# Fitting a nanobody to a HicA family toxin

A binder at this site has to cover small greasy patches while finding partners for the charged side chains and exposed backbone around them. The site spans strands, loops and a helix of a bacterial HicA family toxin from a type II toxin-antitoxin system, and the binder is a 122-residue nanobody. Every structure and binding outcome here is a prediction, with no experimental measurement behind it.

Target sequence: MSALRKLYERIKNNPNQVRFDELRKLLLRAGFKERQPGKGSSHYTYVKGGKLVTVPKHSKPVKAAYVKQVIKALEGELPDE

Starting nanobody: QVQLQESGGGLVQAGGSLRLSCAKSGRTSGTIAVGWFRQAPGKEREFVAAILWSDGYTNYADSVKGRFTILRDKGMNTAYLQMNSLEPEDTAVYYCAAIVLDRAAATEYTFWGQGTQVTVSS

Computed backbone of the complex, before any changes:
Amino acid sequence: MSALRKLYERIKNNPNQVRFDELRKLLLRAGFKERQPGKGSSHYTYVKGGKLVTVPKHSKPVKAAYVKQVIKALEGELPDE
Amino acid sequence: QVQLQESGGGLVQAGGSLRLSCAKSGRTSGTIAVGWFRQAPGKEREFVAAILWSDGYTNYADSVKGRFTILRDKGMNTAYLQMNSLEPEDTAVYYCAAIVLDRAAATEYTFWGQGTQVTVSS
């Protein structure tokens, strides 16, 4: 199991205490394109094909609701091994 | 809630062009993205193109790259799909759809138009 797949499974199994950079790593490695936040927003947008997910960038862990949305967007987007 | 209405479909010869429109009305604030999808008879609905509403970033399915262009006019609350070099395989019902940010994170196209038929004859 690749390091990327291991990170995905760990976050899927425990979506608490997940940092922005961990989600960003998964999304970028899965081929999502990052877009900077709009004015006055902390939300980065990640786009691949018909999939889109937003993630706020903070020094604190990302709320589990966003983590779960990222995990859902990554379904089928990571190599099996 | 946002309402979407497609227009501009019709019958066109292979090699021809069409321009579809998707008018947004109702509660249009908070639009993150507008996308176009299509469904041919007996097939699953497939992604065609999307545009981020704020900065105009575009993304296309491989099958339409170089032939189709998605555009938006924020003032008119309208997205467009310019379809050039049409092929019979492009025949489908075309749907526009929107992702709208509400109080929760939005990652899904939850608002859909009724569709417009595009038929490309050889």

Numbering is sequential along each chain and follows no antibody scheme. Each mutant is compared with the template, the best design so far.

## Isoleucine 99 to lysine

The binder's Ile99, in CDR3, rests against target Leu52. If this swap is made, binding is likely to be better, and the mutant becomes the template.

Lys99 still packs there and also hydrogen bonds to that leucine's backbone, a dual role that suits a hydrocarbon stem with an amine tip. The pose shifts too: binder Arg103, Ala106 and Glu108 reach target Ser41, Tyr66 and Val53, respectively, while Glu108 loses its salt bridge to target Lys72. The benefit may therefore be spread out.

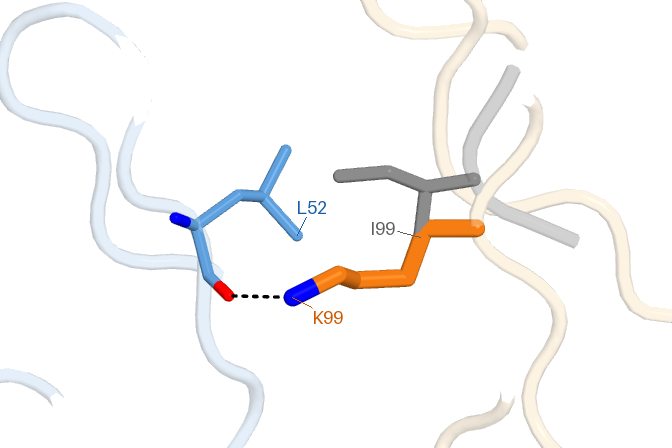
Isoleucine 99 to lysine beside target Leu52, with the old side chain gray, the new one orange and the target blue. Here and below, any dashes link polar atoms that lie close in one sampled model; the description keeps to bonds found in a majority of the models.

## Alanine 33 to glycine and glutamate 108 to glutamine

Binder Ala33, in CDR1, grazes target Leu52. Glu108, in CDR3, lies against target Val53, Thr54 and Gln69, hydrogen bonding to the threonine's side chain and backbone. Carrying both swaps, the binder is predicted to attach more firmly, and both are kept.

Gly33 remains marginal. Gln108 trades the bond to the Thr54 side chain for bonds to Gln69, and binder Leu101 settles onto target Thr54. A neutral amide may suit this uncharged patch, though the swaps' contributions cannot be separated.

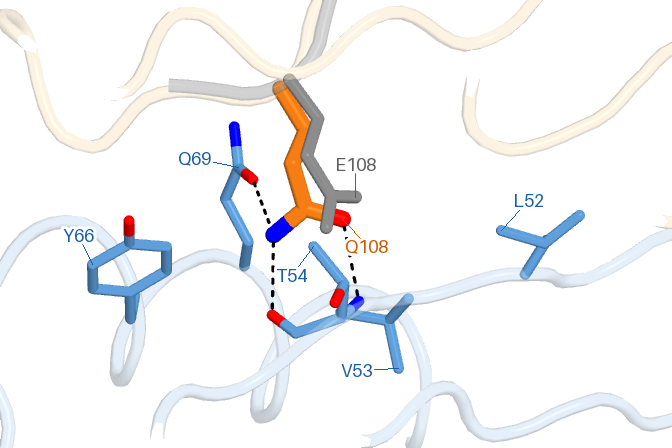
Glutamate 108 to glutamine, with target Leu52, Val53, Thr54, Tyr66 and Gln69.

## Aspartate 55 to glutamine and threonine 107 to aspartate

Binder Asp55, in CDR2, forms a salt bridge with target Arg35, while Thr107, in CDR3, skims target Gln69. After these swaps, the predicted affinity is about the same, so the template stays.

Gln55 gives up the bridge but bonds to the backbone of target Gln36 and packs on Gly38. Asp107 bonds to target Gln69, and binder Gln108 leaves target Val53. Gains and losses plausibly cancel.

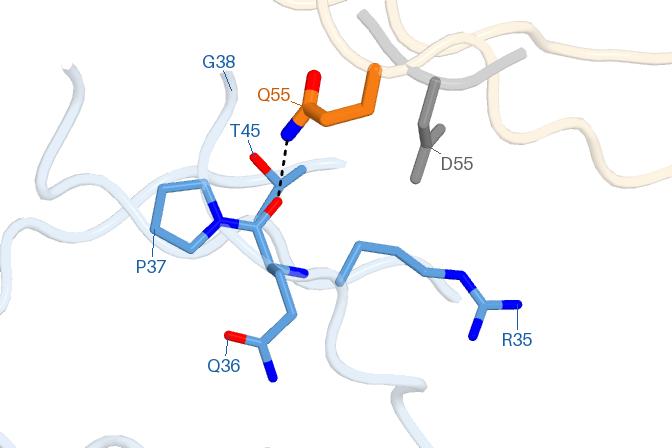
Aspartate 55 to glutamine, with target Arg35, Gln36, Pro37 and Gly38.

## Leucine 52 to valine

The binder's own Leu52, in CDR2, touches target Arg35, Thr45, Val47 and Leu52. In the presence of valine, modelled binding appears enhanced, and this mutant becomes the template.

Val52 retains only Arg35 and Thr45. A compact side chain may fit these strands more comfortably, but the contacts alone do not explain the gain.

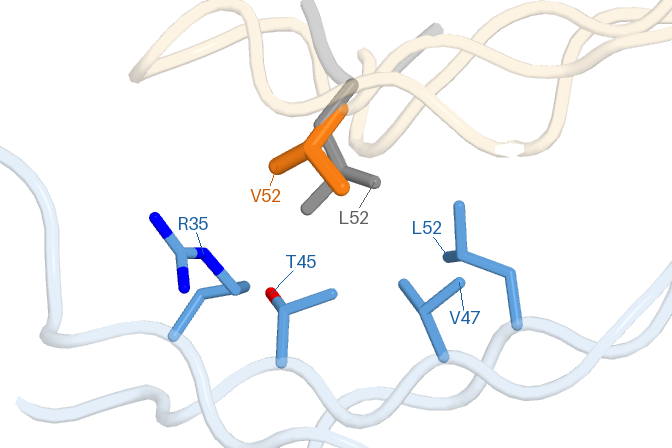
Leucine 52 to valine, with target Arg35, Thr45, Val47 and Leu52.

## Aspartate 55 to glutamate and leucine 101 to methionine

Binder Asp55 pairs with target Arg35, and Leu101, in CDR3, nestles against target His43, Thr54 and Tyr66. When these swaps enter the template, predicted binding is greatly weakened, and neither is kept.

Glu55 preserves the salt bridge, but Met101 misses His43. Binder Val52 also loses target Thr45, and Gln108 its hydrogen bonds to target Gln69. Either swap could be disturbing the fit despite conserving the chemistry.

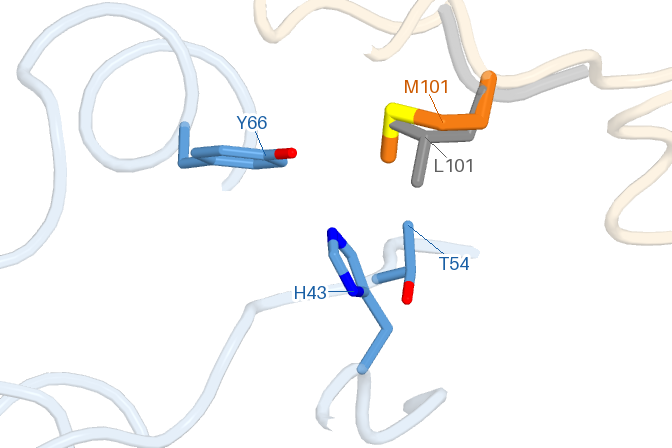
Leucine 101 to methionine, with target His43, Thr54 and Tyr66.

## Aspartate 55 to leucine

Here the binder's acidic partner for target Arg35 changes alone. Judged against the template, this mutant's predicted hold is far looser, and it is set aside.

Leu55 merely brushes target Gln36 and Pro37, and binder Gln108 comes away from target Gln69. Leucine probably offers no polar contact to replace the bridge.

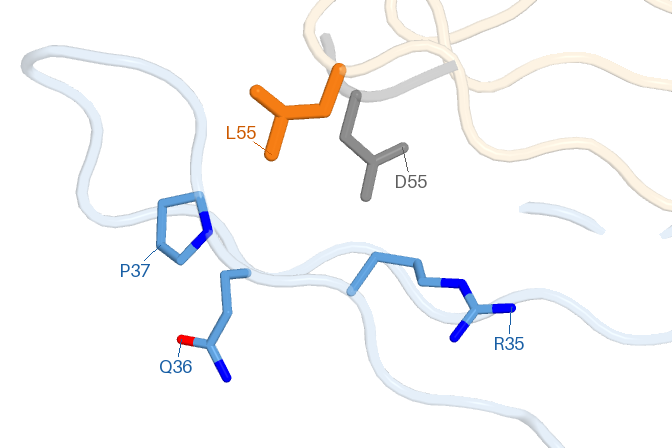
Aspartate 55 to leucine, with target Arg35, Gln36 and Pro37.

## Serine 54 to histidine and threonine 107 to glutamine

Binder Ser54, in CDR2, and Thr107 make only glancing contact with target Gly38 and Gln69, respectively. If both swaps are made, binding is likely to be better, and the pair joins the template.

His54 packs on target Gly38 and bonds to the backbone of Gln36, while Gln107 just skims target Ala65 and Gln69. The histidine's reach to this loop is the likelier cause, although it is not tested alone.

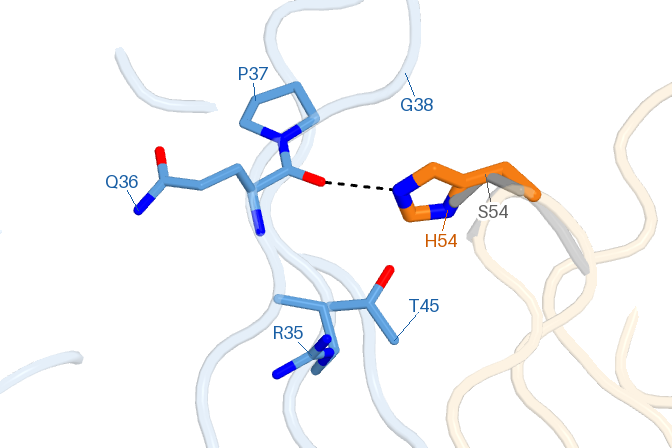
Serine 54 to histidine, with target Arg35, Gln36, Pro37 and Gly38.

## Valine 52 to asparagine and alanine 106 to glycine

Binder Val52 sits on target Arg35 and Thr45. Ala106, in CDR3, touches target Tyr66 and bonds through its backbone to Gln69. Carrying these swaps, the binder is expected to attach far less firmly, so the template stands.

No reliable pose emerges. A polar group at a packing position or a more flexible CDR3 could be responsible.

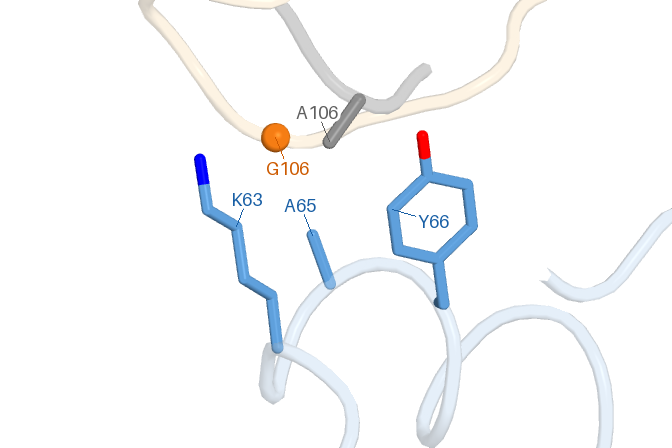
Alanine 106 to glycine, with target Lys63, Ala65 and Tyr66.

## Tyrosine 57 to asparagine and alanine 106 to tryptophan

Binder Tyr57, in CDR2, lies along target Lys33 and Arg35, while Ala106 meets target Tyr66 and Gln69. After these swaps, the computed affinity is lower, and both are dropped.

Asn57 touches only Arg35. Trp106 keeps alanine's contacts and adds target Lys63, but binder Val52 loses target Thr45. Losing a ring against long basic side chains may be costly, or tryptophan's bulk may unsettle the fit.

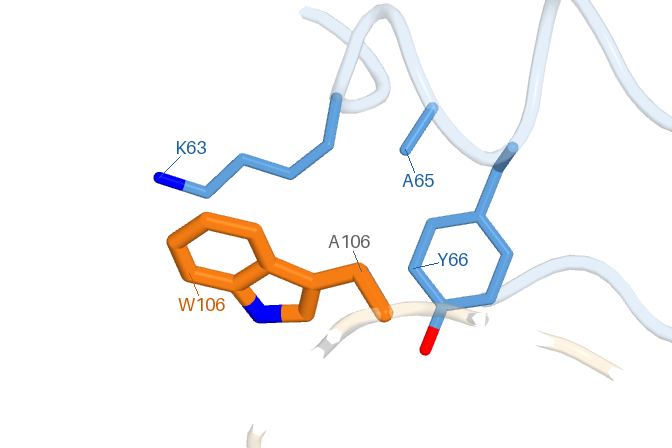
Alanine 106 to tryptophan, with target Lys63, Ala65 and Tyr66.

## Aspartate 55 to asparagine

This swap keeps the shape of binder Asp55, the partner of target Arg35, but removes its charge. With asparagine present, predicted binding appears sharply diminished, and the template is unchanged.

Asn55 only grazes target Arg35 and Gln36, though binder Asn59 gains contact with target Val47. Charge seems to matter here, and asparagine may be too short to make glutamine's alternative backbone bond.

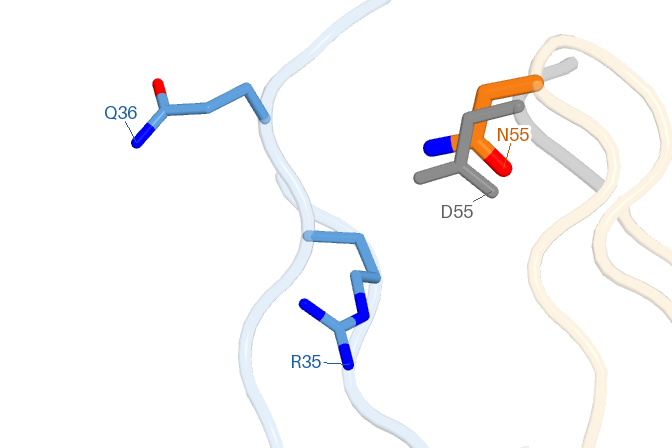
Aspartate 55 to asparagine, with target Arg35 and Gln36.

## Histidine 54 to threonine and leucine 101 to serine

Binder His54 holds the target loop at Gln36 and Gly38, and Leu101 covers target His43, Thr54 and Tyr66. When both swaps are introduced, modelled binding is severely weakened, and the mutant is discarded.

Neither new residue keeps a steady contact, and the pose moves. Binder Lys99 switches its hydrogen bond from target Leu52 to Gln69, while Phe37 and Ala106 lose target Gly50 and Tyr66. Both replacements are probably too short.

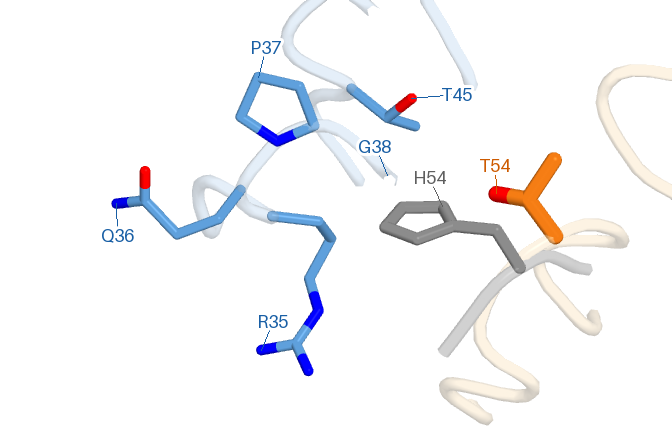
Histidine 54 to threonine, with target Arg35, Gln36, Pro37 and Gly38.

## Glutamine 108 to tyrosine

Binder Gln108 packs on target Val53, Thr54 and Gln69, and bonds to the last two. Against the template, the tyrosine mutant's predicted hold is looser, so glutamine stays.

Tyr108 bonds to Thr54 and reaches target Tyr66, but loses Val53 and the bonds to Gln69. Binder Leu101 leaves target Thr54, and Ala106 loses its own bond to Gln69. The ring seems to crowd its neighbors.

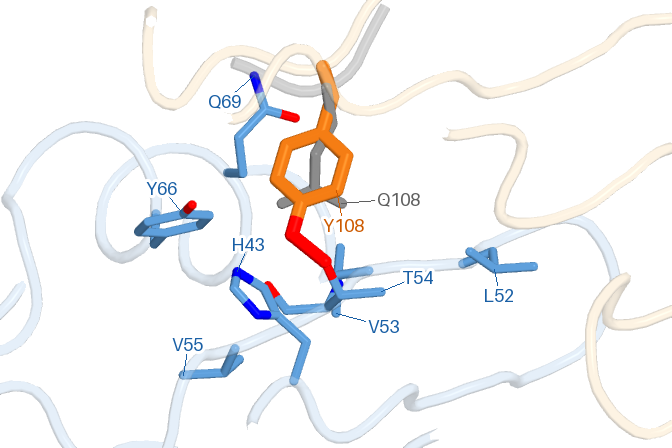
Glutamine 108 to tyrosine, with target Val53, Thr54, Tyr66 and Gln69.

## Leucine 101 to lysine

Binder Leu101, which rests on target His43, Thr54 and Tyr66, now changes alone. If this swap is made, binding is likely to be poorer, and leucine is retained.

Lys101 finds no lasting contact. Binder Lys99, Phe37 and Ala106 rearrange as they do in the Ser101 mutant, suggesting that leucine's nonpolar bulk helps seat the whole binder.

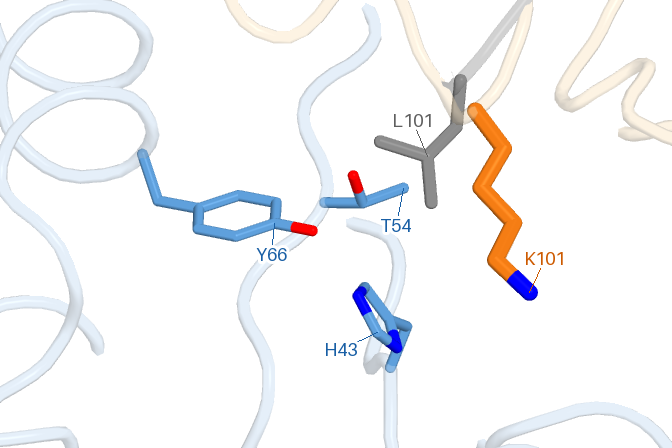
Leucine 101 to lysine, with target His43, Thr54 and Tyr66.

## Aspartate 55 to glycine

This swap removes the binder side chain that pairs with target Arg35. Carrying glycine, the binder is predicted to attach much less firmly, and the template stays.

Gly55 makes no stable contact, and neighboring His54 lets go of target Gln36 and Gly38. The aspartate may help position this part of CDR2, or glycine may loosen it.

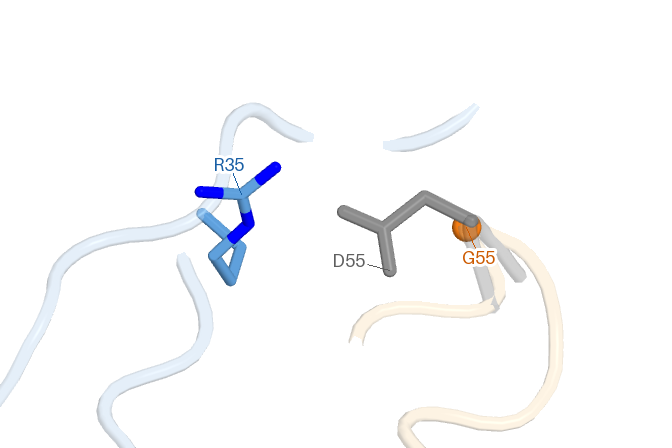
Aspartate 55 to glycine, with target Arg35.

## Tyrosine 57 to isoleucine and leucine 101 to glycine

Binder Tyr57 covers target Lys33 and Arg35, and Leu101 covers target His43, Thr54 and Tyr66. After these swaps, the predicted affinity is far lower, and neither goes forward.

The binder has no dependable pose. Reducing the packing in both loops at once is a plausible cause.

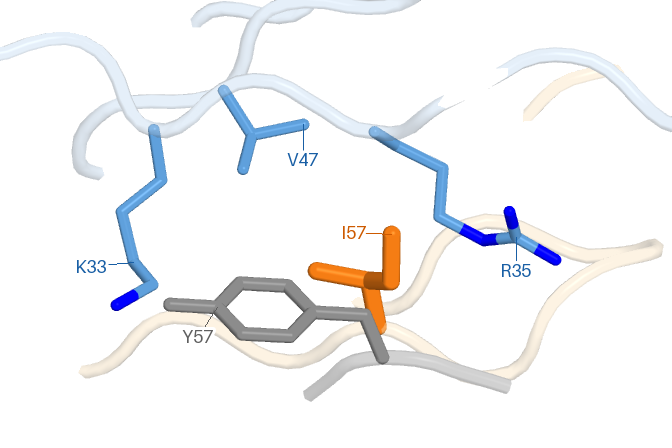
Tyrosine 57 to isoleucine, with target Lys33, Arg35 and Val47.

## Isoleucine 51 to lysine and tyrosine 57 to phenylalanine

Binder Ile51, in CDR2, has no steady contact with the target, whereas Tyr57 leans on target Lys33 and Arg35. With both swaps present, computed binding appears greatly diminished, and the template stands.

Again no convincing pose is found. Isoleucine at this position usually faces a nanobody's core, so a charge could disrupt CDR2, but an effect of the missing tyrosine hydroxyl cannot be excluded.

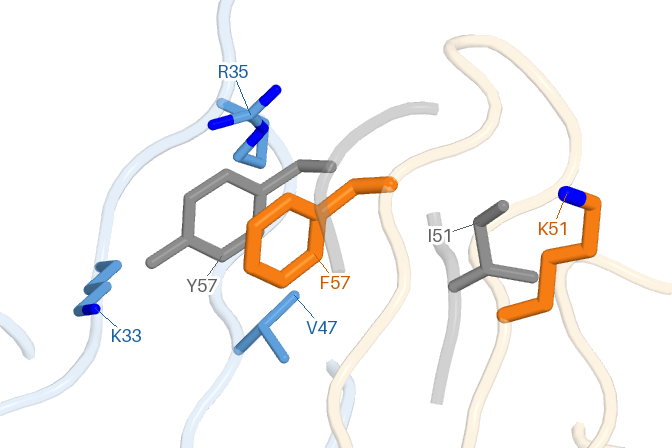
Tyrosine 57 to phenylalanine and isoleucine 51 to lysine, with target Lys33, Arg35 and Val47.

## The final design

The best design carries Gly33, Val52, His54, Lys99, Gln107 and Gln108. It is predicted to bind far better than the starting nanobody, with a confidently modelled interface.

Final sequence: QVQLQESGGGLVQAGGSLRLSCAKSGRTSGTIGVGWFRQAPGKEREFVAAIVWHDGYTNYADSVKGRFTILRDKGMNTAYLQMNSLEPEDTAVYYCAAKVLDRAAAQQYTFWGQGTQVTVSS

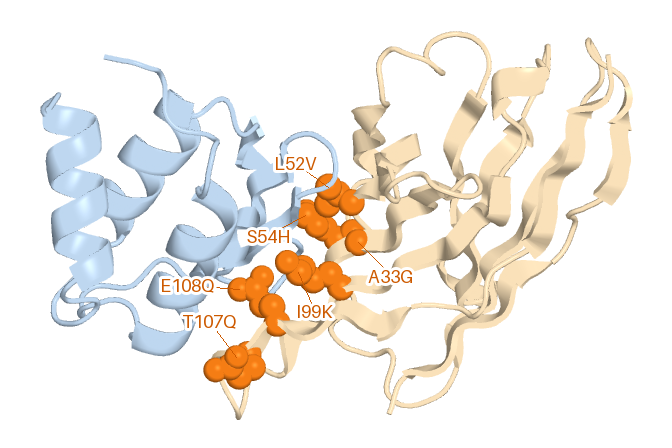
The final complex, with the target pale blue, the binder pale orange and the side chains that differ from the start as orange spheres.

## What this target wants from a binder

In CDR2, the predictions favor Asp55 against target Arg35, flanked by compact Val52 and aromatic Tyr57, with His54 reaching the backbone of the adjoining target loop. Support for His54 and Tyr57 comes only from paired swaps.

In CDR3, they favor Lys99 to both pack on and bond to target Leu52, nonpolar Leu101 against target His43, Thr54 and Tyr66, and the amide of Gln108 between target Thr54 and Gln69. Small Ala106 adds packing on target Tyr66, while framework Phe37 and Phe47 cover target Gly50.

The predictions argue against a charge at binder position 101, a bulky ring at 108, and removing the acid at 55 without a substitute contact. Only glutamine holds even at 55, and it does so alongside Asp107. Throughout, fit appears to matter more than simply touching more of the target.